The starting design is an 86-residue helical minibinder modelled against a TerB family tellurite resistance protein from Myxococcia, or possibly one domain of it. It lays its third helix along the target, with support from the first and second. Structures and outcomes alike are computed, with no laboratory measurement behind them.

Target sequence: MNVTLTETERLTFGALLRTLIRLGGYTTPDEQEVVHSVVADLIEVPLGGNVGDVLAALLERSAERYKDDESVRAAADEVTRPEAREAIYGALYEISATETITTGESSVLDWLAARWNIRIQNADIPAG

Starting design: SSYKNMTEKEIRALAERQKQELLDIIDENPDLTEEELDELEEEAYAKAEEAREIAIENGHEDKVEVNYAFFSVVSSVKQRIEELRQ

Folding the sequences together gives this model.
Amino acid sequence: MNVTLTETERLTFGALLRTLIRLGGYTTPDEQEVVHSVVADLIEVPLGGNVGDVLAALLERSAERYKDDESVRAAADEVTRPEAREAIYGALYEISATETITTGESSVLDWLAARWNIRIQNADIPAG
Amino acid sequence: SSYKNMTEKEIRALAERQKQELLDIIDENPDLTEEELDELEEEAYAKAEEAREIAIENGHEDKVEVNYAFFSVVSSVKQRIEELRQ
């Protein structure tokens, strides 16, 4: 059962995801399908709705609210619930782990894990 | 106007029109064969790749939200096809 994110938590996730996608690419249809699949497990999609539409709107709204990397990093402090932090981090990590994690992706994920006090426990994850 | 000098909003509007065109074909043709449905899915993938090329041409390569607006076409078409297969 997925945690239900607040609007602020969803926007923060969208901003962090935008950052991750920019650093990792995720531009091929196969990569974008993985992103959609992970997002569908995290973000409520209304009955009869579509995860692609939800994600596209979320990315747009996040870009409007958080216009630079510094504001995105500051937004991480607005997510305070441990279960939301773990769900968001887990989704971002799952996306990054679909192929070789780039140095930029690893840096952002390490920063986020430290800021949110998340301990990486998955043996399939590069422990850095 | 053309694919040249498109803003982010114009690109998203194009994506919405392309999405609706494909969905209308599916909705208006209840007897599409599995092969025809596969062709529509492939067309959706082709439009997503074209959108990435449009974003590059217009200097929006780094615009995540533009790239994903066109991919929502694929997601929507696949979902509609999957609903028919249920």

Along helix 3, the binder's Val64, Tyr68 and Phe71 rest against the target's helices, while Ser75 and Gln79 reach a target loop at Asn50. Salt bridges flank this strip. Each candidate is made from the running best, initially the starting design, and compared with it.

The first candidate carries p.Tyr68Phe. The binder's Tyr68 packs against target Ile21, Gln32, Val35, His36, Leu55 and Leu59, and hydrogen-bonds to the backbone of Tyr26. The edit is predicted to hurt binding severely, and no reliable pose emerges. Phenylalanine lacks only the hydroxyl, which suggests that the bond to the target backbone matters greatly.

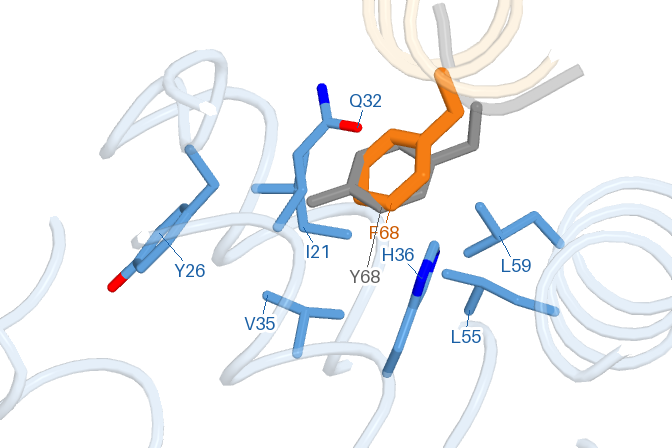
The p.Tyr68Phe site with target Ile21, Tyr26, Gln32 and Leu59; in the close-ups, the old side chain is gray, the new one orange and the target's residues blue. These views use one predicted model apiece and draw its polar contacts as dashes; some don't hold up in repeat predictions, and the text doesn't count them.

In p.Phe71Leu, the edit replaces a ring lying against target Pro29, Gln32, Glu33 and His36. With leucine, the binder is expected to grip the target worse, and its placement becomes uncertain. A smaller, branched side chain probably covers this surface less well than a flat ring.

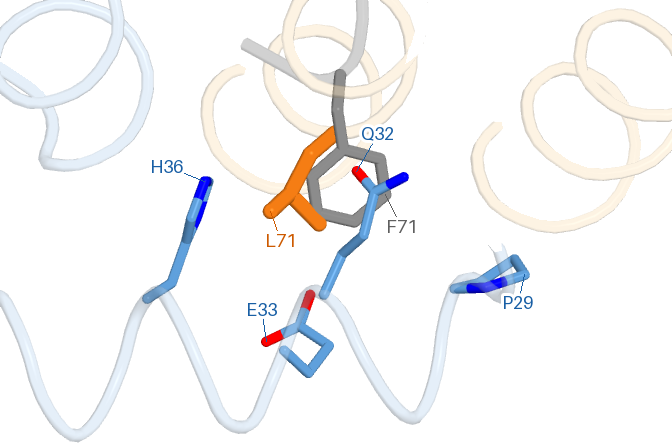
The p.Phe71Leu site with target Pro29, Gln32, Glu33 and His36.

On helix 1, p.Lys19Glu alters the binder's salt-bridge partner for target Asp53. The prediction marks it as a major setback, with no dependable pose. Reversing the charge presumably turns attraction into repulsion.

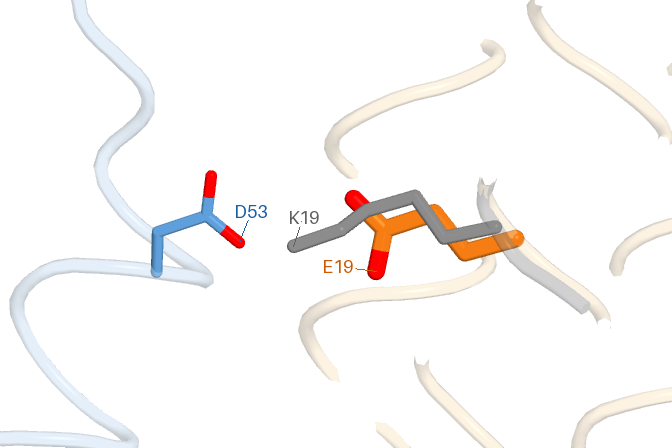
The p.Lys19Glu variant, overlaid on the earlier pose, with target Asp53.

With p.Tyr68Trp, a larger aromatic enters the pocket between target Ile21, Val35 and Leu59, where tyrosine bonds to the Tyr26 backbone. The binder bearing it falls far short of the running best in the prediction and cannot be placed with confidence. Tryptophan can donate a hydrogen bond, but its bulk and geometry probably suit the pocket poorly.

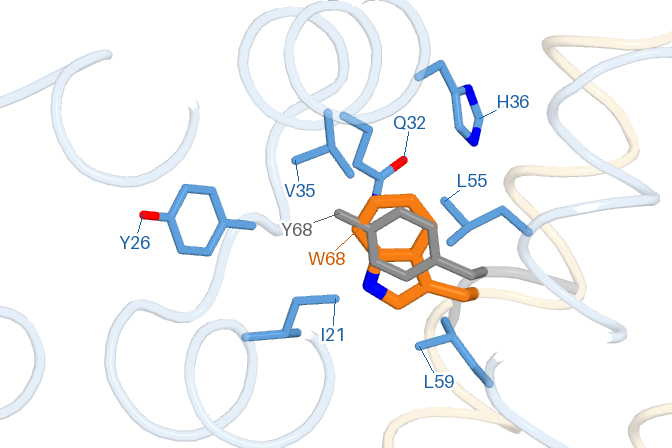
The p.Tyr68Trp site with target Ile21, Tyr26, Val35 and Leu59.

The binder's Glu65, changed in p.Glu65Arg, pairs with target Arg18 and lies against Leu59 and Glu60. With arginine in place, the target is predicted to be engaged far worse than by the running best. No convincing pose remains, plausibly because the edit breaks the salt bridge and sets two positive charges together.

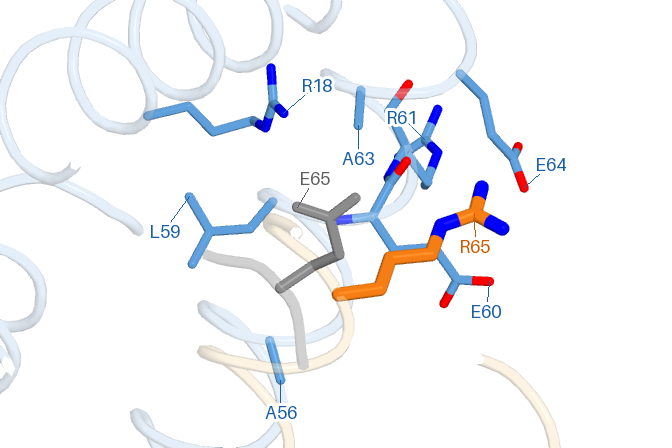
The p.Glu65Arg variant, superposed on the earlier pose, with target Arg18, Leu59 and Glu60.

Farther along helix 3, p.Gln79Asn shortens a side chain that hydrogen-bonds to the backbone of target Gly49 and both bonds to and rests on Asn50. Taken alone, this variant may well bind less tightly than the running best, according to the prediction. Its pose is unresolved; the amide survives, but may no longer reach the loop.

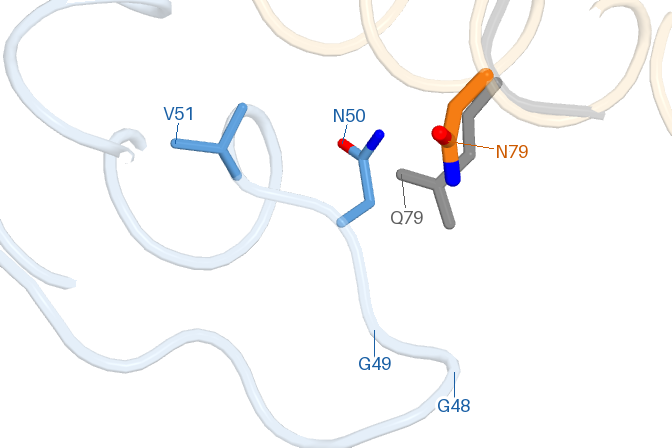
The p.Gln79Asn variant, laid onto the earlier pose, with target Gly49 and Asn50.

Consider next p.Ser75Asp, where the binder's serine hydrogen-bonds to target Asn50 through both side chain and backbone. The edit harms predicted binding greatly and leaves no trustworthy pose. A larger, charged group may be hard to accommodate so close to the target loop.

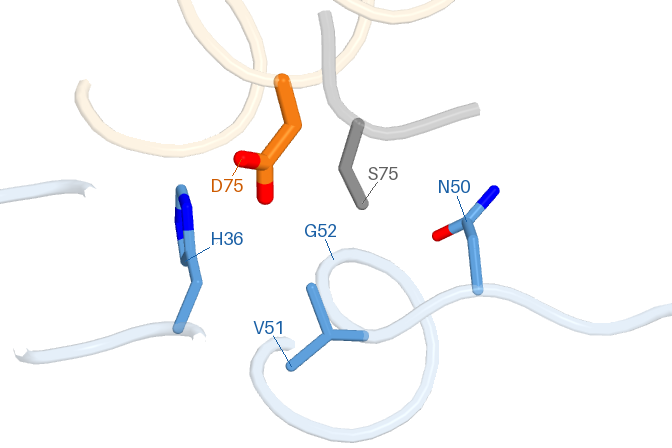
The p.Ser75Asp site with target His36, Asn50, Val51 and Gly52.

The edit p.Gln79Lys returns to the glutamine that holds target Gly49 and Asn50. With lysine, the modelled grip is weaker and the binding mode uncertain. Lysine has length but cannot accept a hydrogen bond, so this and the asparagine result suggest a need for both reach and an amide.

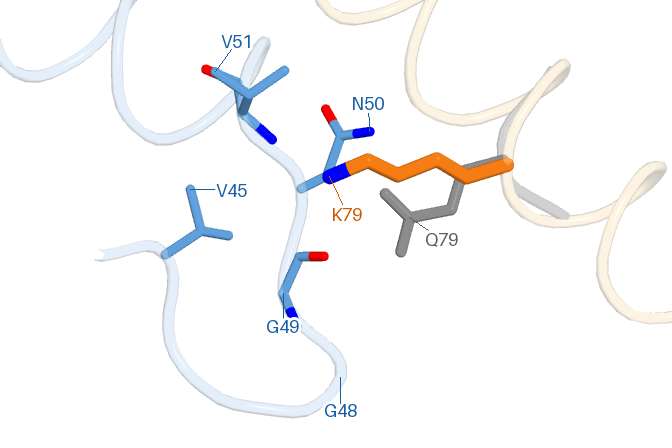
The p.Gln79Lys variant, overlaid on the earlier pose, with target Gly49, Asn50 and Val51.

At the start of helix 3, p.Val64Pro replaces a valine that sits against target Arg18, Ile21 and Leu59. It is predicted to be a large improvement and becomes the running best. Proline keeps Arg18 and Ile21 and exchanges Leu59 for Arg22, while the binder's Asp62 gains a salt bridge to that same arginine. Proline is well tolerated in a helix's first turn, and its rigidity may set the preceding loop in a favorable position.

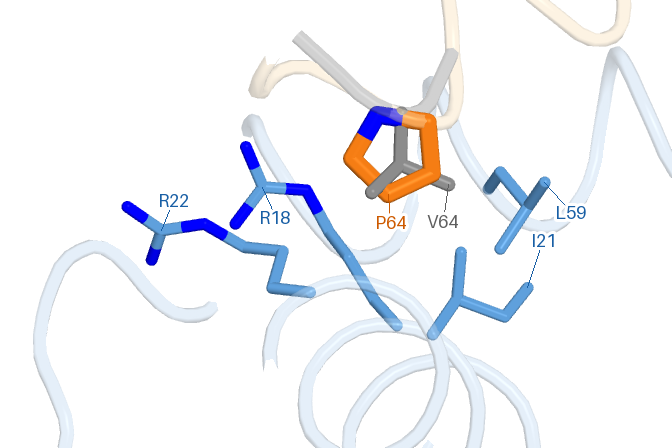
The p.Val64Pro site with target Arg18, Ile21, Arg22 and Leu59.

On this background, p.Tyr68Ser removes the ring that fills the target's pocket and carries a hydroxyl to the Tyr26 backbone. The binder bearing it greatly underperforms the running best in the prediction, without a credible pose. Serine has a hydroxyl too, but is probably too short to deliver it or fill the space.

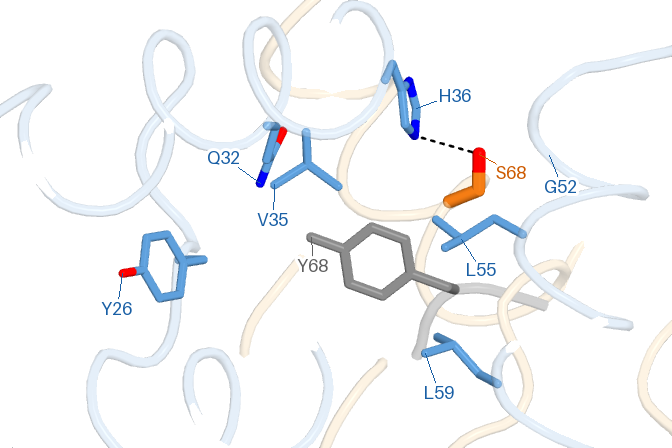
The p.Tyr68Ser site with target Tyr26, Gln32, Val35 and Leu59.

In the loop before helix 3, p.Lys63Gly removes a side chain that only grazes target Arg18. With glycine in place, predicted engagement is far poorer than for the running best. Glycine makes no lasting contact, and the binder's Glu65 gains a salt bridge to target Arg22 and packing on Ala63. Meanwhile the binder loses the packing of Arg12 on target Glu60, that of Arg52 on target Thr27, and the backbone hydrogen bond from Asp62 to target Arg22. A more flexible loop may explain these scattered changes.

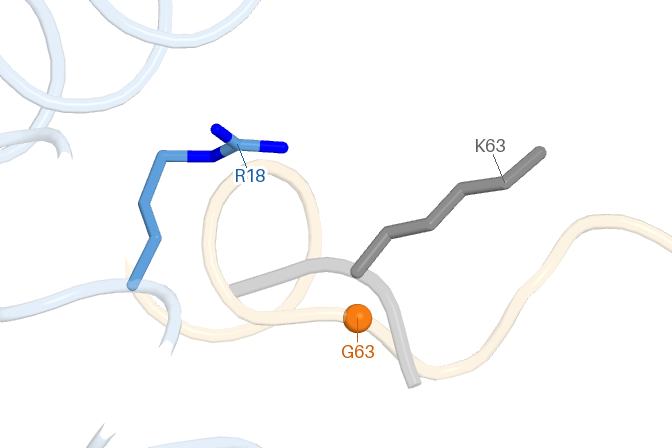
The p.Lys63Gly site with target Arg18.

The edit p.Lys9Glu reverses a charge on helix 1 that has no persistent target contact. By itself, this variant is expected to bind less tightly than the running best. Glutamate makes no stable contact either, so the contacts leave the result unexplained.

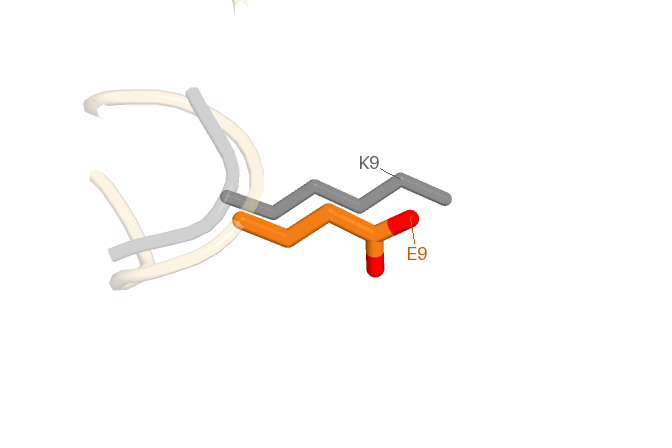
The p.Lys9Glu site, with no target residue near enough to be drawn.

Next comes p.Asp62Ser, at the binder loop residue that holds target Arg22 by a salt bridge and a backbone hydrogen bond. It is computed to hurt binding. Serine merely brushes Arg22, and the binder's Arg52 leaves target Thr27. The negative charge probably helps tether this loop.

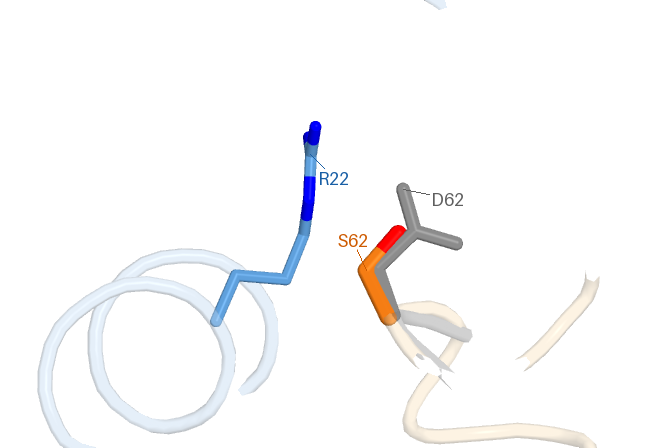
The p.Asp62Ser site with target Arg22.

In p.Ser76Asn, the original helix 3 serine scarcely reaches target Asn50 and Asp53. With asparagine, the binder is predicted to grip the target far better, and this candidate becomes the running best, retaining Pro64. Asn76 hydrogen-bonds to both residues and packs on Asn50, apparently spanning a gap that serine leaves open. Elsewhere, the binder's Pro64 gains contact with target Leu59 and its Glu65 with target Ala63, while target His36 exchanges packing with Tyr68 for a hydrogen bond with Ser75.

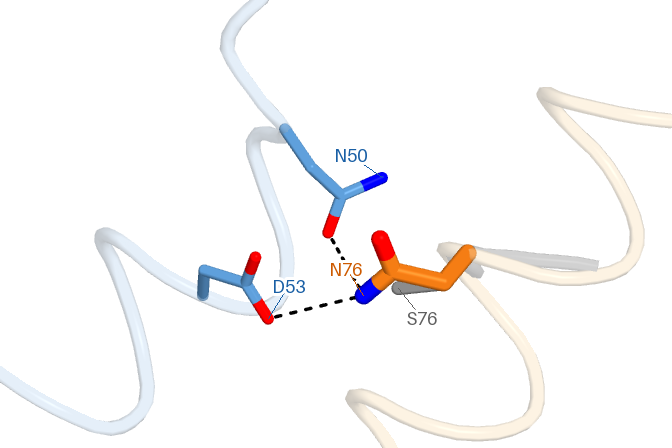
The p.Ser76Asn site with target Asn50 and Asp53.

The edit p.Pro64Asp replaces the proline now resting on target Arg18, Ile21, Arg22 and Leu59. It is likely a severe setback, the prediction indicates, and no pose is well supported. Despite the nearby arginines, the site seems to prefer a compact nonpolar residue, as both valine and proline are.

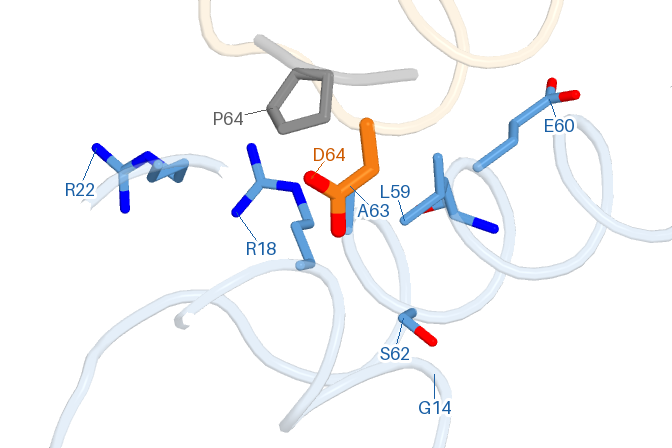
The p.Pro64Asp variant, superposed on the earlier pose, with target Arg18, Arg22 and Leu59.

The binder's Asn67, shortened in p.Asn67Ser, lightly touches target Thr27 and Gln32. This candidate trails the running best in predicted binding. Serine holds no regular contact; the binder also loses the Asp62 salt bridge to target Arg22, and the packing of Pro64 on target Leu59 and Phe71 on target Glu33. Asparagine may help seat the helix indirectly.

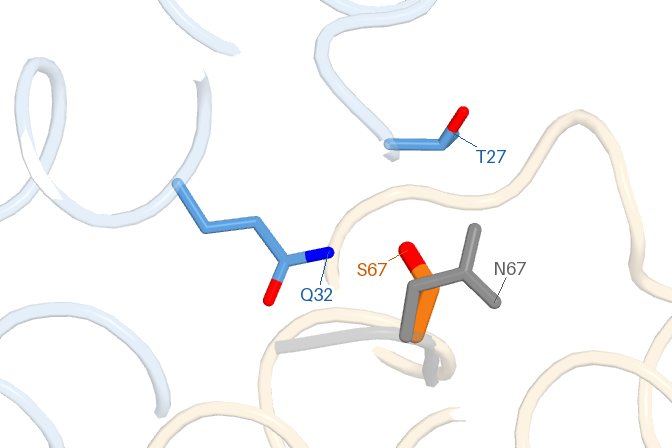
The p.Asn67Ser site with target Thr27 and Gln32.

With p.Tyr68Met, a flexible chain replaces the ring that packs on target Ile21, Gln32, Val35, Leu55 and Leu59 and bonds to Tyr26. The target is then engaged much less well in the model. Methionine keeps Ile21, Gln32 and Leu59 but loses the rest, including the hydrogen bond. The binder's Phe71 picks up target Thr27, while Asp62 loses its salt bridge and Pro64 and Glu65 lose some packing. Hydrophobicity alone appears insufficient here.

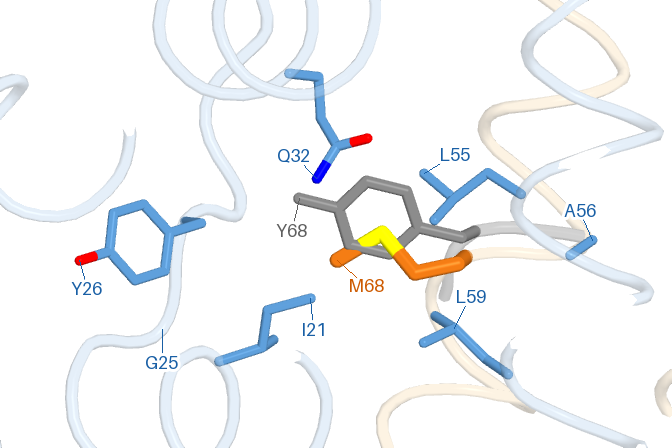
The p.Tyr68Met site with target Ile21, Tyr26, Gln32 and Leu59.

The edit p.Tyr68Arg puts a charged side chain in place of the same pocket-filling, hydrogen-bonded tyrosine. Taken alone, this variant is predicted to bind far less tightly than the running best, and its position is not established. Arginine offers length and hydrogen-bond donors, but burying its charge among nonpolar residues is probably costly.

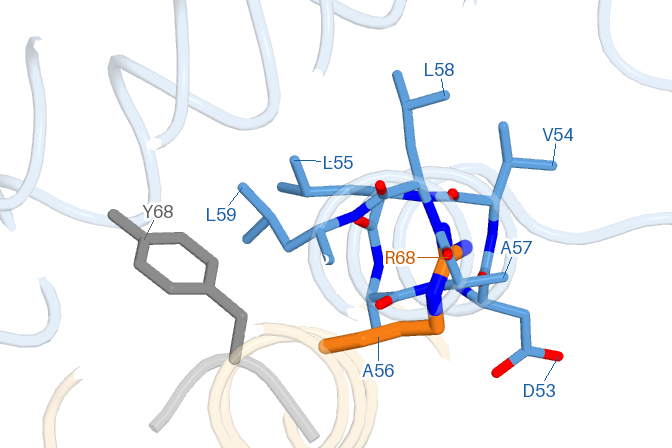
The p.Tyr68Arg variant, laid onto the earlier pose, with target Leu55, Ala56 and Leu59.

Consider p.Val74Ser, at a helix 3 valine in marginal contact with target Glu33. The edit is expected to weaken binding. Serine just skims target Gln32; the binder's Phe71 trades target Glu33 for Thr27, Tyr68 loses target Gln32, and Pro64 loses target Leu59. Valine may help position the helix, although its own slight contact explains little.

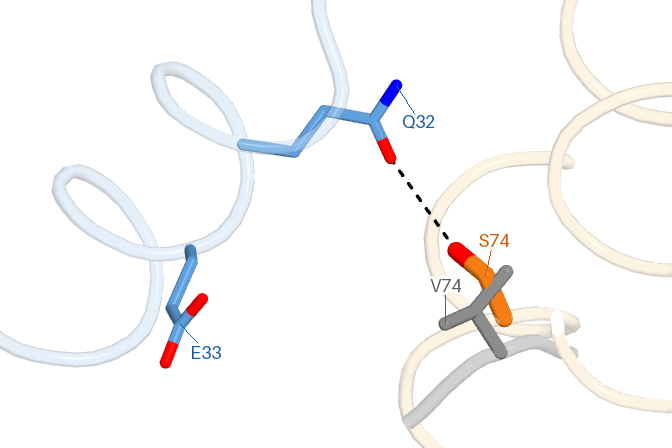
The p.Val74Ser site with target Gln32 and Glu33.

The best design overall carries p.Val64Pro/p.Ser76Asn. It is predicted to bind far better than the starting design, with a confidently modelled interface.

Final design: SSYKNMTEKEIRALAERQKQELLDIIDENPDLTEEELDELEEEAYAKAEEAREIAIENGHEDKPEVNYAFFSVVSNVKQRIEELRQ

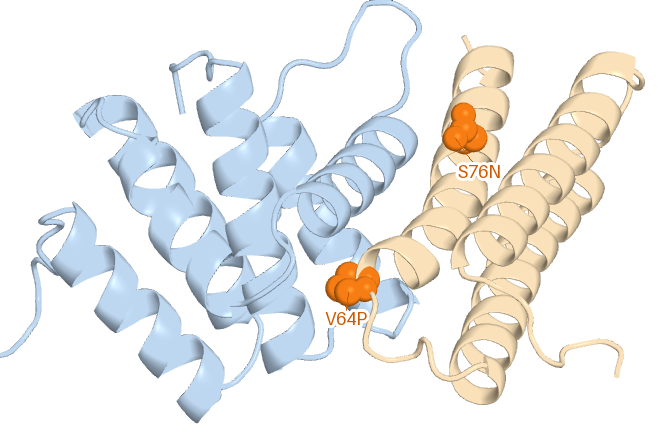
The final complex, with the target pale blue, the binder pale orange and the side chains that differ from the start as orange spheres.

Against this target, the predictions favor a helix anchored by tyrosine at binder position 68, filling the pocket and bonding to the target's Tyr26 backbone, with an aromatic ring at 71 beside it. At one end they favor proline at 64 and acidic residues at 62 and 65, facing target Arg22 and Arg18. At the other they favor a small serine at 75, asparagine at 76 and glutamine at 79, all hydrogen-bonded to target Asn50, with the binder's Lys19 paired to target Asp53. They disfavor every tested replacement of Tyr68, reversed salt-bridge charges, aspartate at 64 or 75, and glycine at 63. Even the binder's Lys9, Asn67 and Val74, which touch the target little or not at all, are preferred to the substitutes tried.